Swapping residues in a nanobody against an Acinetobacter DUF551 protein

The target is a DUF551 domain-containing protein from Acinetobacter, or possibly one domain of it: MNWIRVDERLPDVEPNTDGKACAVIGESGNIYRARWMHDLDDVVDTKYWSEFTIDHIGRENEHYEINEKIVCWIELPEKEEKEQGL

The starting binder is a nanobody of 125 residues: EVQLVESGGGLVQPGGSLRLSCAASGFDFSDHRMSWVRQAPGKGLEWVATINQTGSFKYYVDSVKGRFTISRDNAKKSLYLQMNSLRAEDTAVYYCARVSRIGPRRPIDDIILHRGQGTLVTVSS

Here is the predicted structure of the unmutated complex.
């Protein structure tokens, strides 16, 4: 299991999907959970890391900006409980 | 060309329920995050809820969490807001909004590209 440098490559994601869940390392050495996202419409074409957390019952919550440069990532398995009780 | 048409508003008692609908046309509905925003009488716009393109991620302002549910049907190009346990403070015109996210920002900071004319929800005894 090897960390991937962001300056070598980024996750391969389809636009306008749930992106790819990763663990990421910031320049400070802090480790975060974040999704690599690609929003593409007639106004924007943006790719970014969106931070998330896992609550006590394993549900993914909150998507936040990470206030430092991300330098490394590794893909995480997708959670089975991602499907919500709509 | 872009049209967002809200419906389902009305007068309801406190504790009641309403379901708002929004019919979208003139853009690729599934490519966009969608939001509900509201404007209470004499106040500015307040963000209520956002749903991502697939419907997997839903976000709510704290005052409606547990009471409101946003949903979408991409095949029907429709957005919904189920409102339960309504309170007088929920009285507002509710707008369906097509939004764009410029970067890794919270949903409240999404840019409103278009909104409809709104549907009035009145919660009164």
């Amino acid at each position: 299991m090897n960390w991937i440098r962001v300056d070598e490559r980024l996750p391969d994601v389809e636009p306008n999907t749930d992106g790819k869940a990763c663990a990421v390392i910031g320049e400070s050495g802090n480790i975060y959970r974040a999704r690599w996202m690609h929003d593409l419409d007639d106004v924007v074409d943006t790719k970014y890391w969106s931070e998330f957390t896992i609550d006590h019952i394993g549900r993914e919550n909150e998507h936040y900006e990470i206030n430092e440069k991300i330098v490394c990532w590794i893909e995480l398995p997708e959670k089975e409980e991602k499907e919500q009780g709509l | 060309e872009v049209q967002l048409v809200e419906s389902g508003g009305g007068l309801v008692q406190p504790g009641g329920s309403l379901r708002l609908s929004c019919a979208a046309s003139g853009f690729d509905f599934s490519d966009h995050r969608m939001s509900w925003v509201r404007q209470a009488p004499g106040k500015g716009l307040e963000w209520v809820a956002t749903i991502n393109q697939t419907g997997s991620f839903k976000y709510y302002v704290d005052s409606v969490k547990g009471r409101f549910t946003i949903s979408r049907d991409n095949a029907k190009k429709s957005l919904y807001l189920q409102m339960n346990s309504l309170r007088a403070e929920d009285t507002a015109v509710y707008y369906c909004a097509r939004v764009s996210r410029i970067g890794p920002r919270r949903p409240i900071d999404d840019i409103i590209l278009h909104r409809g004319q709104g549907t009035l929800v009145t919660v009164s005894s």

The site combines strands and loops and is rich in acidic residues, including the target's D18, D39, D41, D42, E60, E62 and E65. Among them lie the polar N16 and S50, the nonpolar V43 and V44, and the aromatic Y48 and Y64. The nanobody meets this surface with its three binding loops, CDR1, CDR2 and CDR3. Numbering runs sequentially along each chain and follows no antibody scheme. All structures and outcomes here are computed predictions, and none has been measured.

1. The binder's R33, in CDR1, forms a salt bridge with target D39 and a hydrogen bond with target Y48, so what does R33->A do? The variant ranks far worse than the starting design, and no reliable bound arrangement emerges. Alanine has neither arginine's charge nor its reach, which suggests that these bonds help anchor the nanobody.

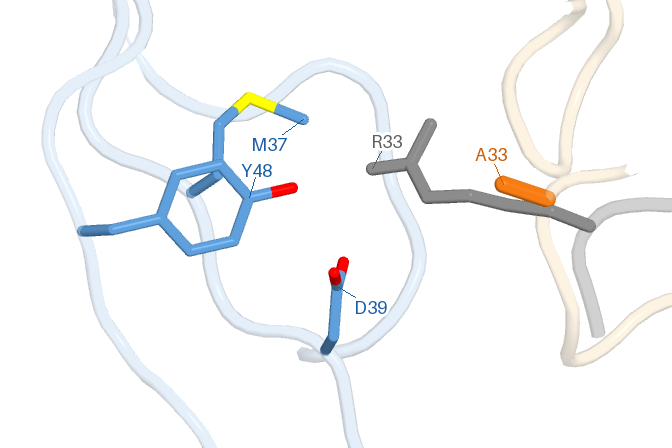
R33->A, with the old side chain in gray, the new one in orange and target M37, D39 and Y48 in blue. Each close-up shows one of several predicted models, with close polar atoms joined by dashes; some don't hold up in repeat predictions, and the text doesn't count them.

2. What comes of R106->L in CDR3, where the arginine rests against target Y64? Predicted affinity falls sharply. Leucine finds no lasting partner, and binder R101 loses its contact with target Y48. Arginine's long chain and flat, charged tip probably suit the tyrosine ring better than a short, branched group.

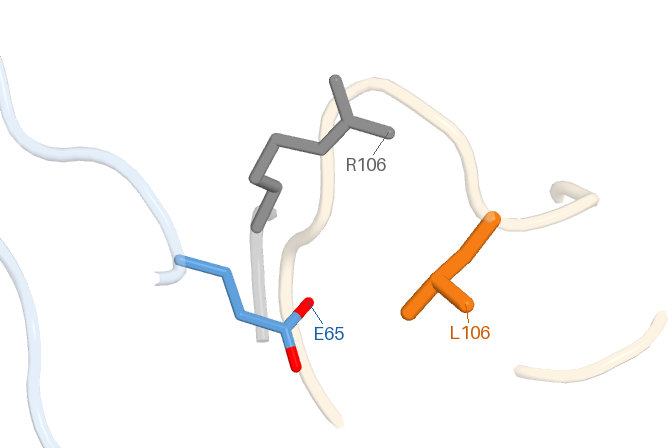
R106->L near target E65, with the earlier binder laid onto the variant's pose.

3. In CDR3, S100 hydrogen-bonds to target D41 and lies against target V44. How does S100->T fare? It ranks better and becomes the best design so far. Threonine keeps the bond to D41 but not the V44 contact, while binder P104 gains a contact with target S50 and binder R101 leaves target Y48. The added methyl group may steady the loop while preserving the hydroxyl.

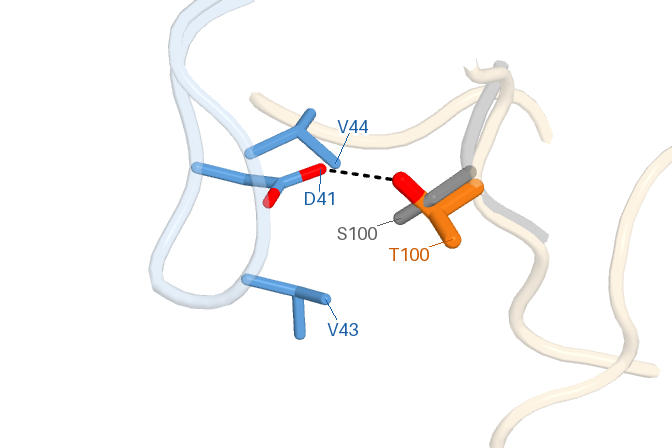
S100->T beside target D41, V43 and V44.

4. The binder's R105, also in CDR3, only grazes target Y64. Does R105->L make a difference? The swap is predicted to diminish binding relative to the T100 design. Leucine touches Y64 just as lightly, but binder P104 parts from target S50. The cost may come from a shift in the loop or from removing a positive charge near an acidic surface.

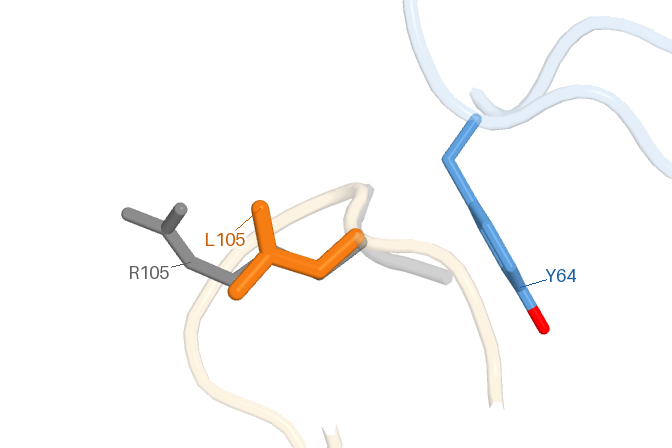
R105->L beside target Y64.

5. What happens when T100->H replaces the CDR3 hydroxyl that bonds to target D41? The design ranks far worse. Histidine leans on target V44 and makes no bond to D41. Binder R101 regains target Y48, but binder R33 loses its bonds to target D39 and Y48, and binder P104 loses target S50. The ring is probably too bulky here, displacing contacts elsewhere.

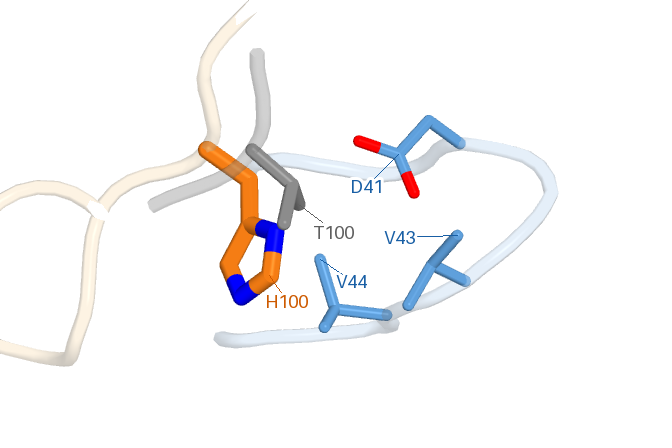
T100->H with target D41, V43 and V44.

6. H32 in CDR1 sits against target D41, so how does H32->K compare? It is predicted to diminish binding greatly. Lysine still touches D41 but forms no salt bridge. Binder T100 picks up target V44, while binder R106 comes away from target Y64. The compact ring seems to fit this spot better than a flexible, charged chain.

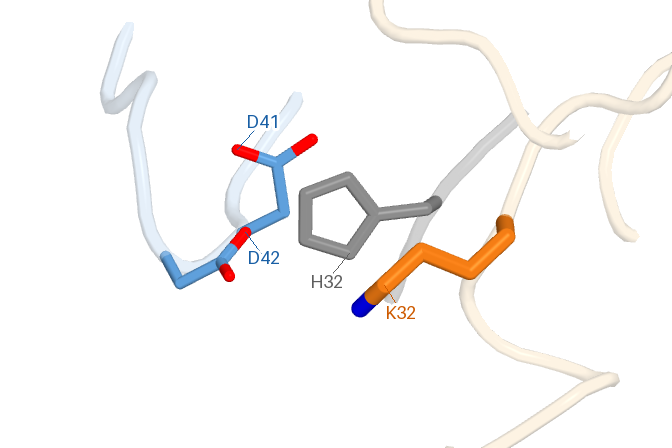
H32->K near target D41 and D42.

7. What is the effect of S56->E in CDR2, where serine hydrogen-bonds to target D18? Predicted affinity falls. Glutamate touches D18 without that bond, and binder P104 loses its contact with target S50. The swap brings two negative charges close together, so repulsion is a likely cause.

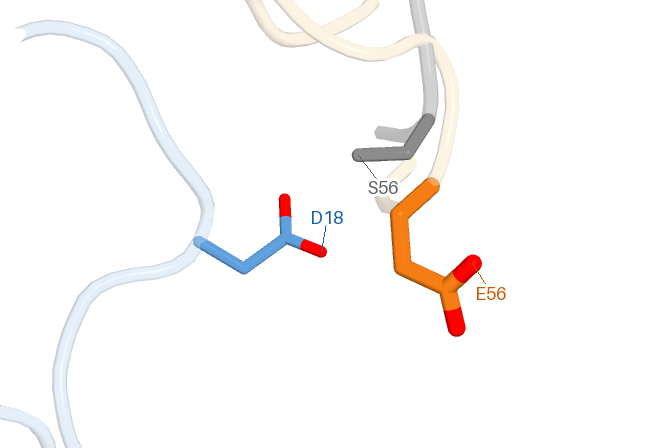
S56->E beside target D18.

8. How does the design respond to T100->M, at the CDR3 threonine that bonds to target D41? It ranks far worse, and its placement on the target becomes uncertain. Methionine is longer and has no hydroxyl to offer the aspartate. Taken with serine, threonine and histidine, this points to a position suited to a small hydrogen-bond donor.

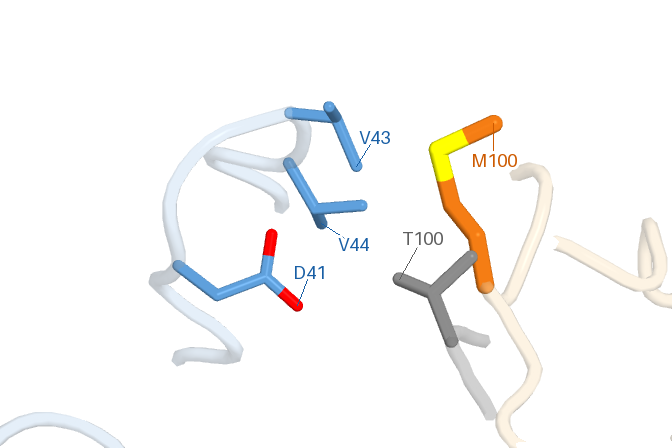
T100->M with target D41, V43 and V44.

9. R98, at the base of CDR3, makes a salt bridge with target D42. What follows from R98->K? Predicted affinity falls steeply, and the model settles on no trustworthy complex. Lysine keeps the positive charge, so the position may depend on arginine's extra reach or on its forked tip, which can engage both oxygens of a carboxylate.

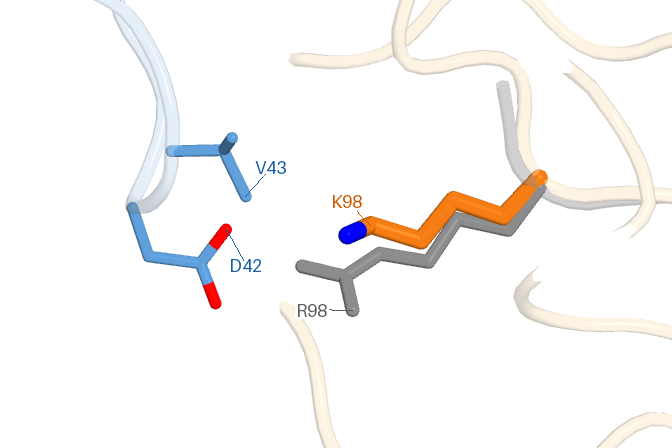
R98->K near target D42 and V43, with the variant laid onto the earlier design's pose.

10. The ring of F57 in CDR2 lies against target D18, R35 and E60. Where does F57->I leave the design? It ranks far worse than the best design so far. Isoleucine trades those contacts for one with target H63, and binder P104 slips off target S50. A shorter, branched side chain probably cannot reach the partners that the ring does.

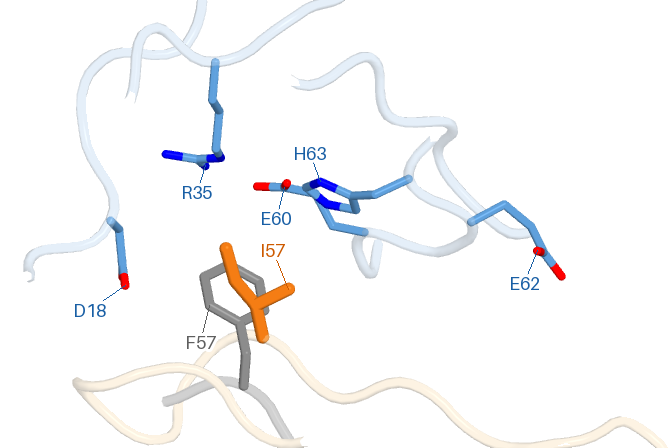
F57->I among target D18, R35, E60, E62 and H63.

11. What about Y59->M in CDR2, where tyrosine both touches target E62 and hydrogen-bonds to it? This swap is predicted to diminish binding substantially. Methionine settles against target Y64 instead, and the contact between binder P104 and target S50 disappears. The new nonpolar contact apparently does not make up for the lost bond to the glutamate.

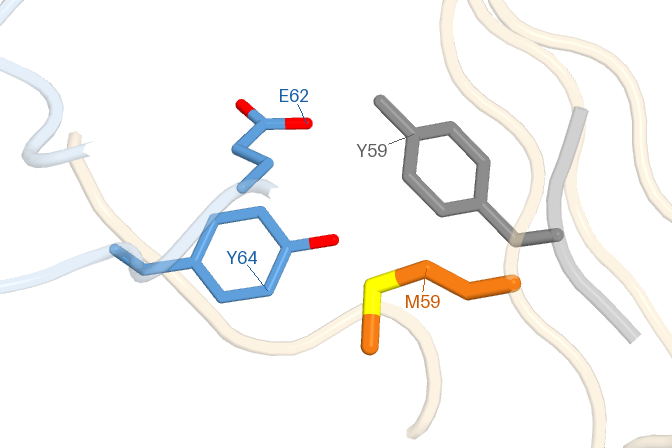
Y59->M near target E62 and Y64.

12. Late in CDR3, L113 makes a nonpolar contact with target V43. How does L113->Y turn out? The variant ranks far worse and yields no dependable binding geometry. Tyrosine may be too large for the space beside the valine, though there are no reliable new contacts to confirm this.

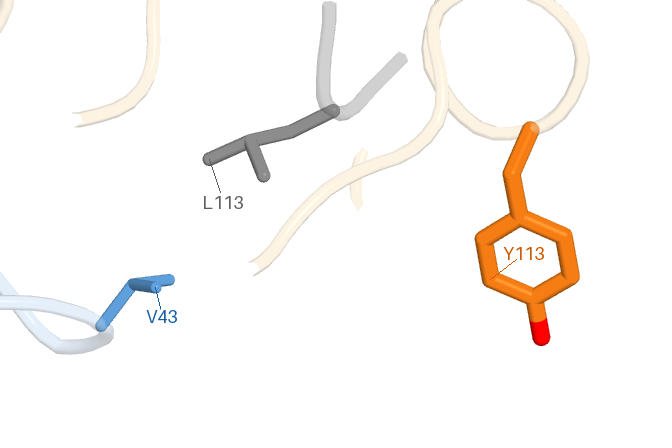
L113->Y near target V43, with the variant laid onto the earlier design's pose.

13. What does F57->K do in CDR2, in place of the ring that touches target D18, R35 and E60? It is predicted to boost binding, and the variant carrying both T100 and K57 becomes the best design so far. Lysine forms a salt bridge with E60. Binder D31 now leans on target D41 rather than N16, and binder T54 gives up its contact with target T17 and its bond to D18. Unlike isoleucine, lysine has the length and charge to pair with E60, which plausibly outweighs those losses.

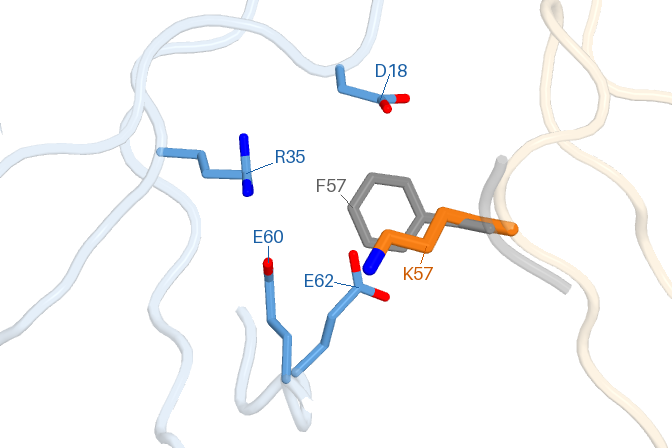
F57->K among target D18, R35, E60 and E62.

14. What is the result of R98->F, at the CDR3 arginine paired with target D42? Predicted affinity falls far below that of the best design so far, and the nanobody cannot be placed with confidence. Phenylalanine cannot form the salt bridge. Since lysine also does poorly here, both the charge and the shape of arginine appear to matter.

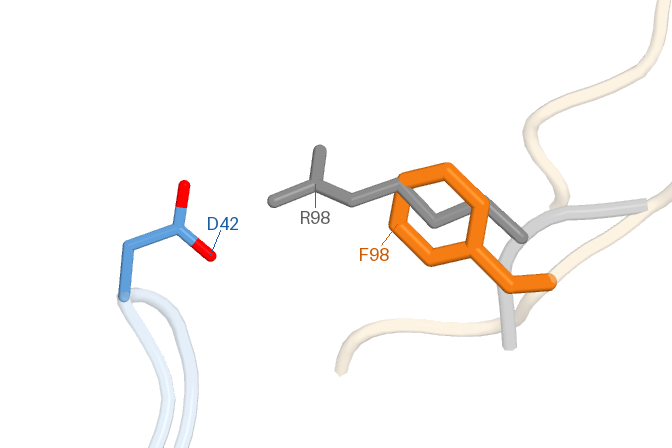
R98->F near target D42, with the variant laid onto the earlier design's pose.

15. I102 in CDR3 just brushes target V44. Does I102->L change anything? The design ranks about the same, so I102 stays. Leucine makes the same faint contact, and binder D31 no longer rests on target D41. With so little contact at this position, two similar nonpolar side chains are probably interchangeable.

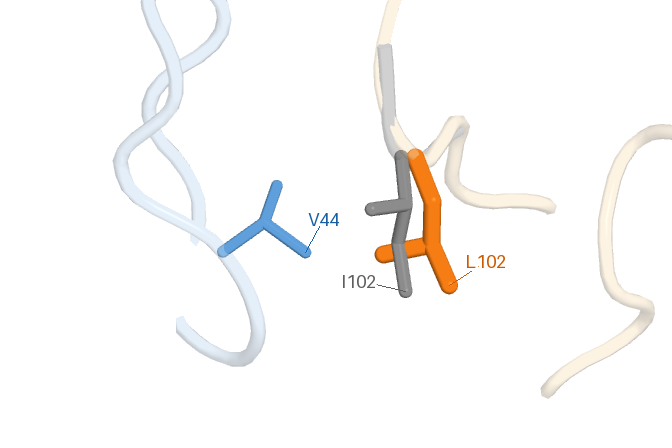
I102->L beside target V44.

16. Next along CDR3, G103 lightly touches target T46 and Y48. How does G103->Y rank? It ranks far worse. Tyrosine merely skims target E65, and binder P104 loses target S50. Binder D31 moves from target D41 back against N16, while binder T54 recovers its contacts with target T17 and D18. These mixed changes do not explain so large a drop, but the loop may need glycine's small size or backbone freedom.

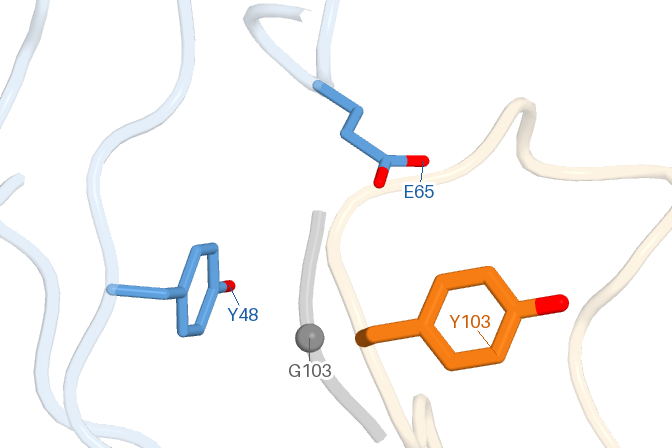
G103->Y near target Y48 and E65.

17. Q53 in CDR2 lies against target N16 and hydrogen-bonds to both N16 and target D39. What does Q53->D bring? It brings a large fall in predicted affinity, with no convincing bound structure. Aspartate is shorter, cannot donate hydrogen bonds as the amide does, and would probably be repelled by D39.

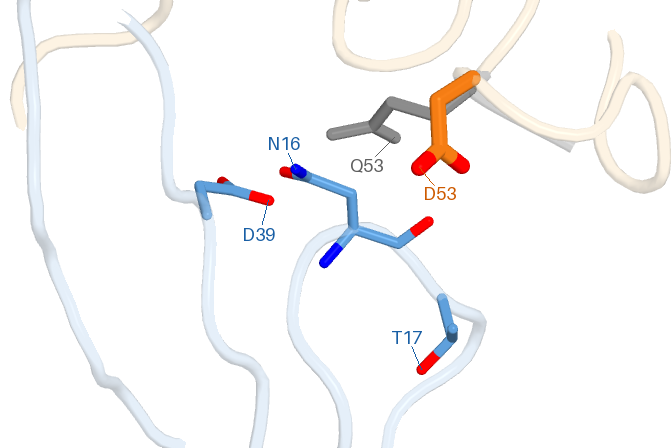
Q53->D near target N16, T17 and D39, with the variant laid onto the earlier design's pose.

18. In CDR1, D31 hydrogen-bonds to target N16 and touches target D41. What happens with D31->I? Predicted affinity is essentially unchanged, and the swap is not kept. Isoleucine still touches D41 but makes no bond to N16, and binder Q53 loses its bond to target D39. Removing a negative charge beside D41 may offset those losses.

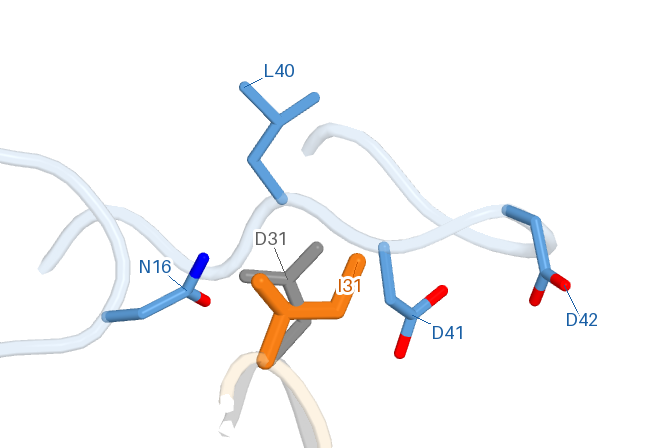
D31->I among target N16, L40, D41 and D42.

The best design overall carries S100->T from step 3 and F57->K from step 13. It ranks far better than the starting design, and its interface is predicted with confidence.

Its sequence is: EVQLVESGGGLVQPGGSLRLSCAASGFDFSDHRMSWVRQAPGKGLEWVATINQTGSKKYYVDSVKGRFTISRDNAKKSLYLQMNSLRAEDTAVYYCARVTRIGPRRPIDDIILHRGQGTLVTVSS

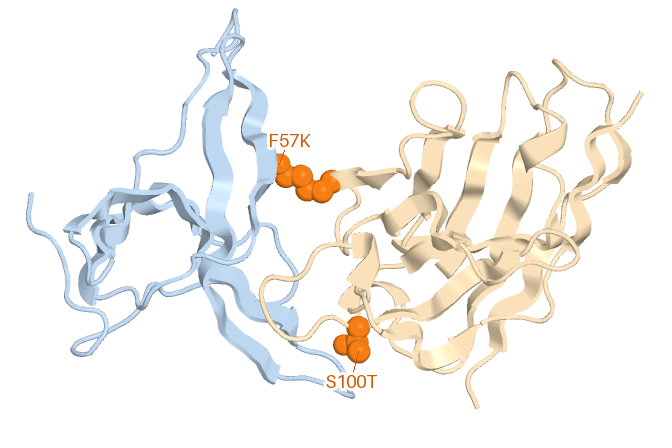
The whole final complex, with the target in pale blue, the binder in pale orange and the changed side chains, T100 and K57, as orange spheres.

The predictions favor a binder that meets this target's acidic residues with well-placed positive charges and hydrogen-bond donors. Binder R33, R98 and K57 form salt bridges with target D39, D42 and E60, respectively, and lysine does not stand in for arginine at position 98. Binder position 100 favors a small hydroxyl side chain facing target D41, with threonine ahead of serine. In CDR2, the preferred groups are the Q53 amide for target N16 and D39, the S56 hydroxyl for target D18, and the Y59 phenol for target E62.

Close fit appears to matter around those bonds. The models favor keeping binder H32 against target D41, binder R106 against target Y64, and binder L113 against target V43. They also favor the CDR3 residues G103 and R105 on either side of P104, which nestles among target Y48, S50, Y64 and E65. Binder positions 31 and 102 each tolerate the one swap tried there.

The predictions argue against acidic side chains at binder positions 53 and 56, bulky ones at 100 and 103, tyrosine at 113, isoleucine at 57, and nonpolar replacements for the arginines at 33, 98, 105 and 106. Positive charge alone is not enough: lysine is favored at binder position 57, where it forms a salt bridge, and disfavored at 32, where it does not.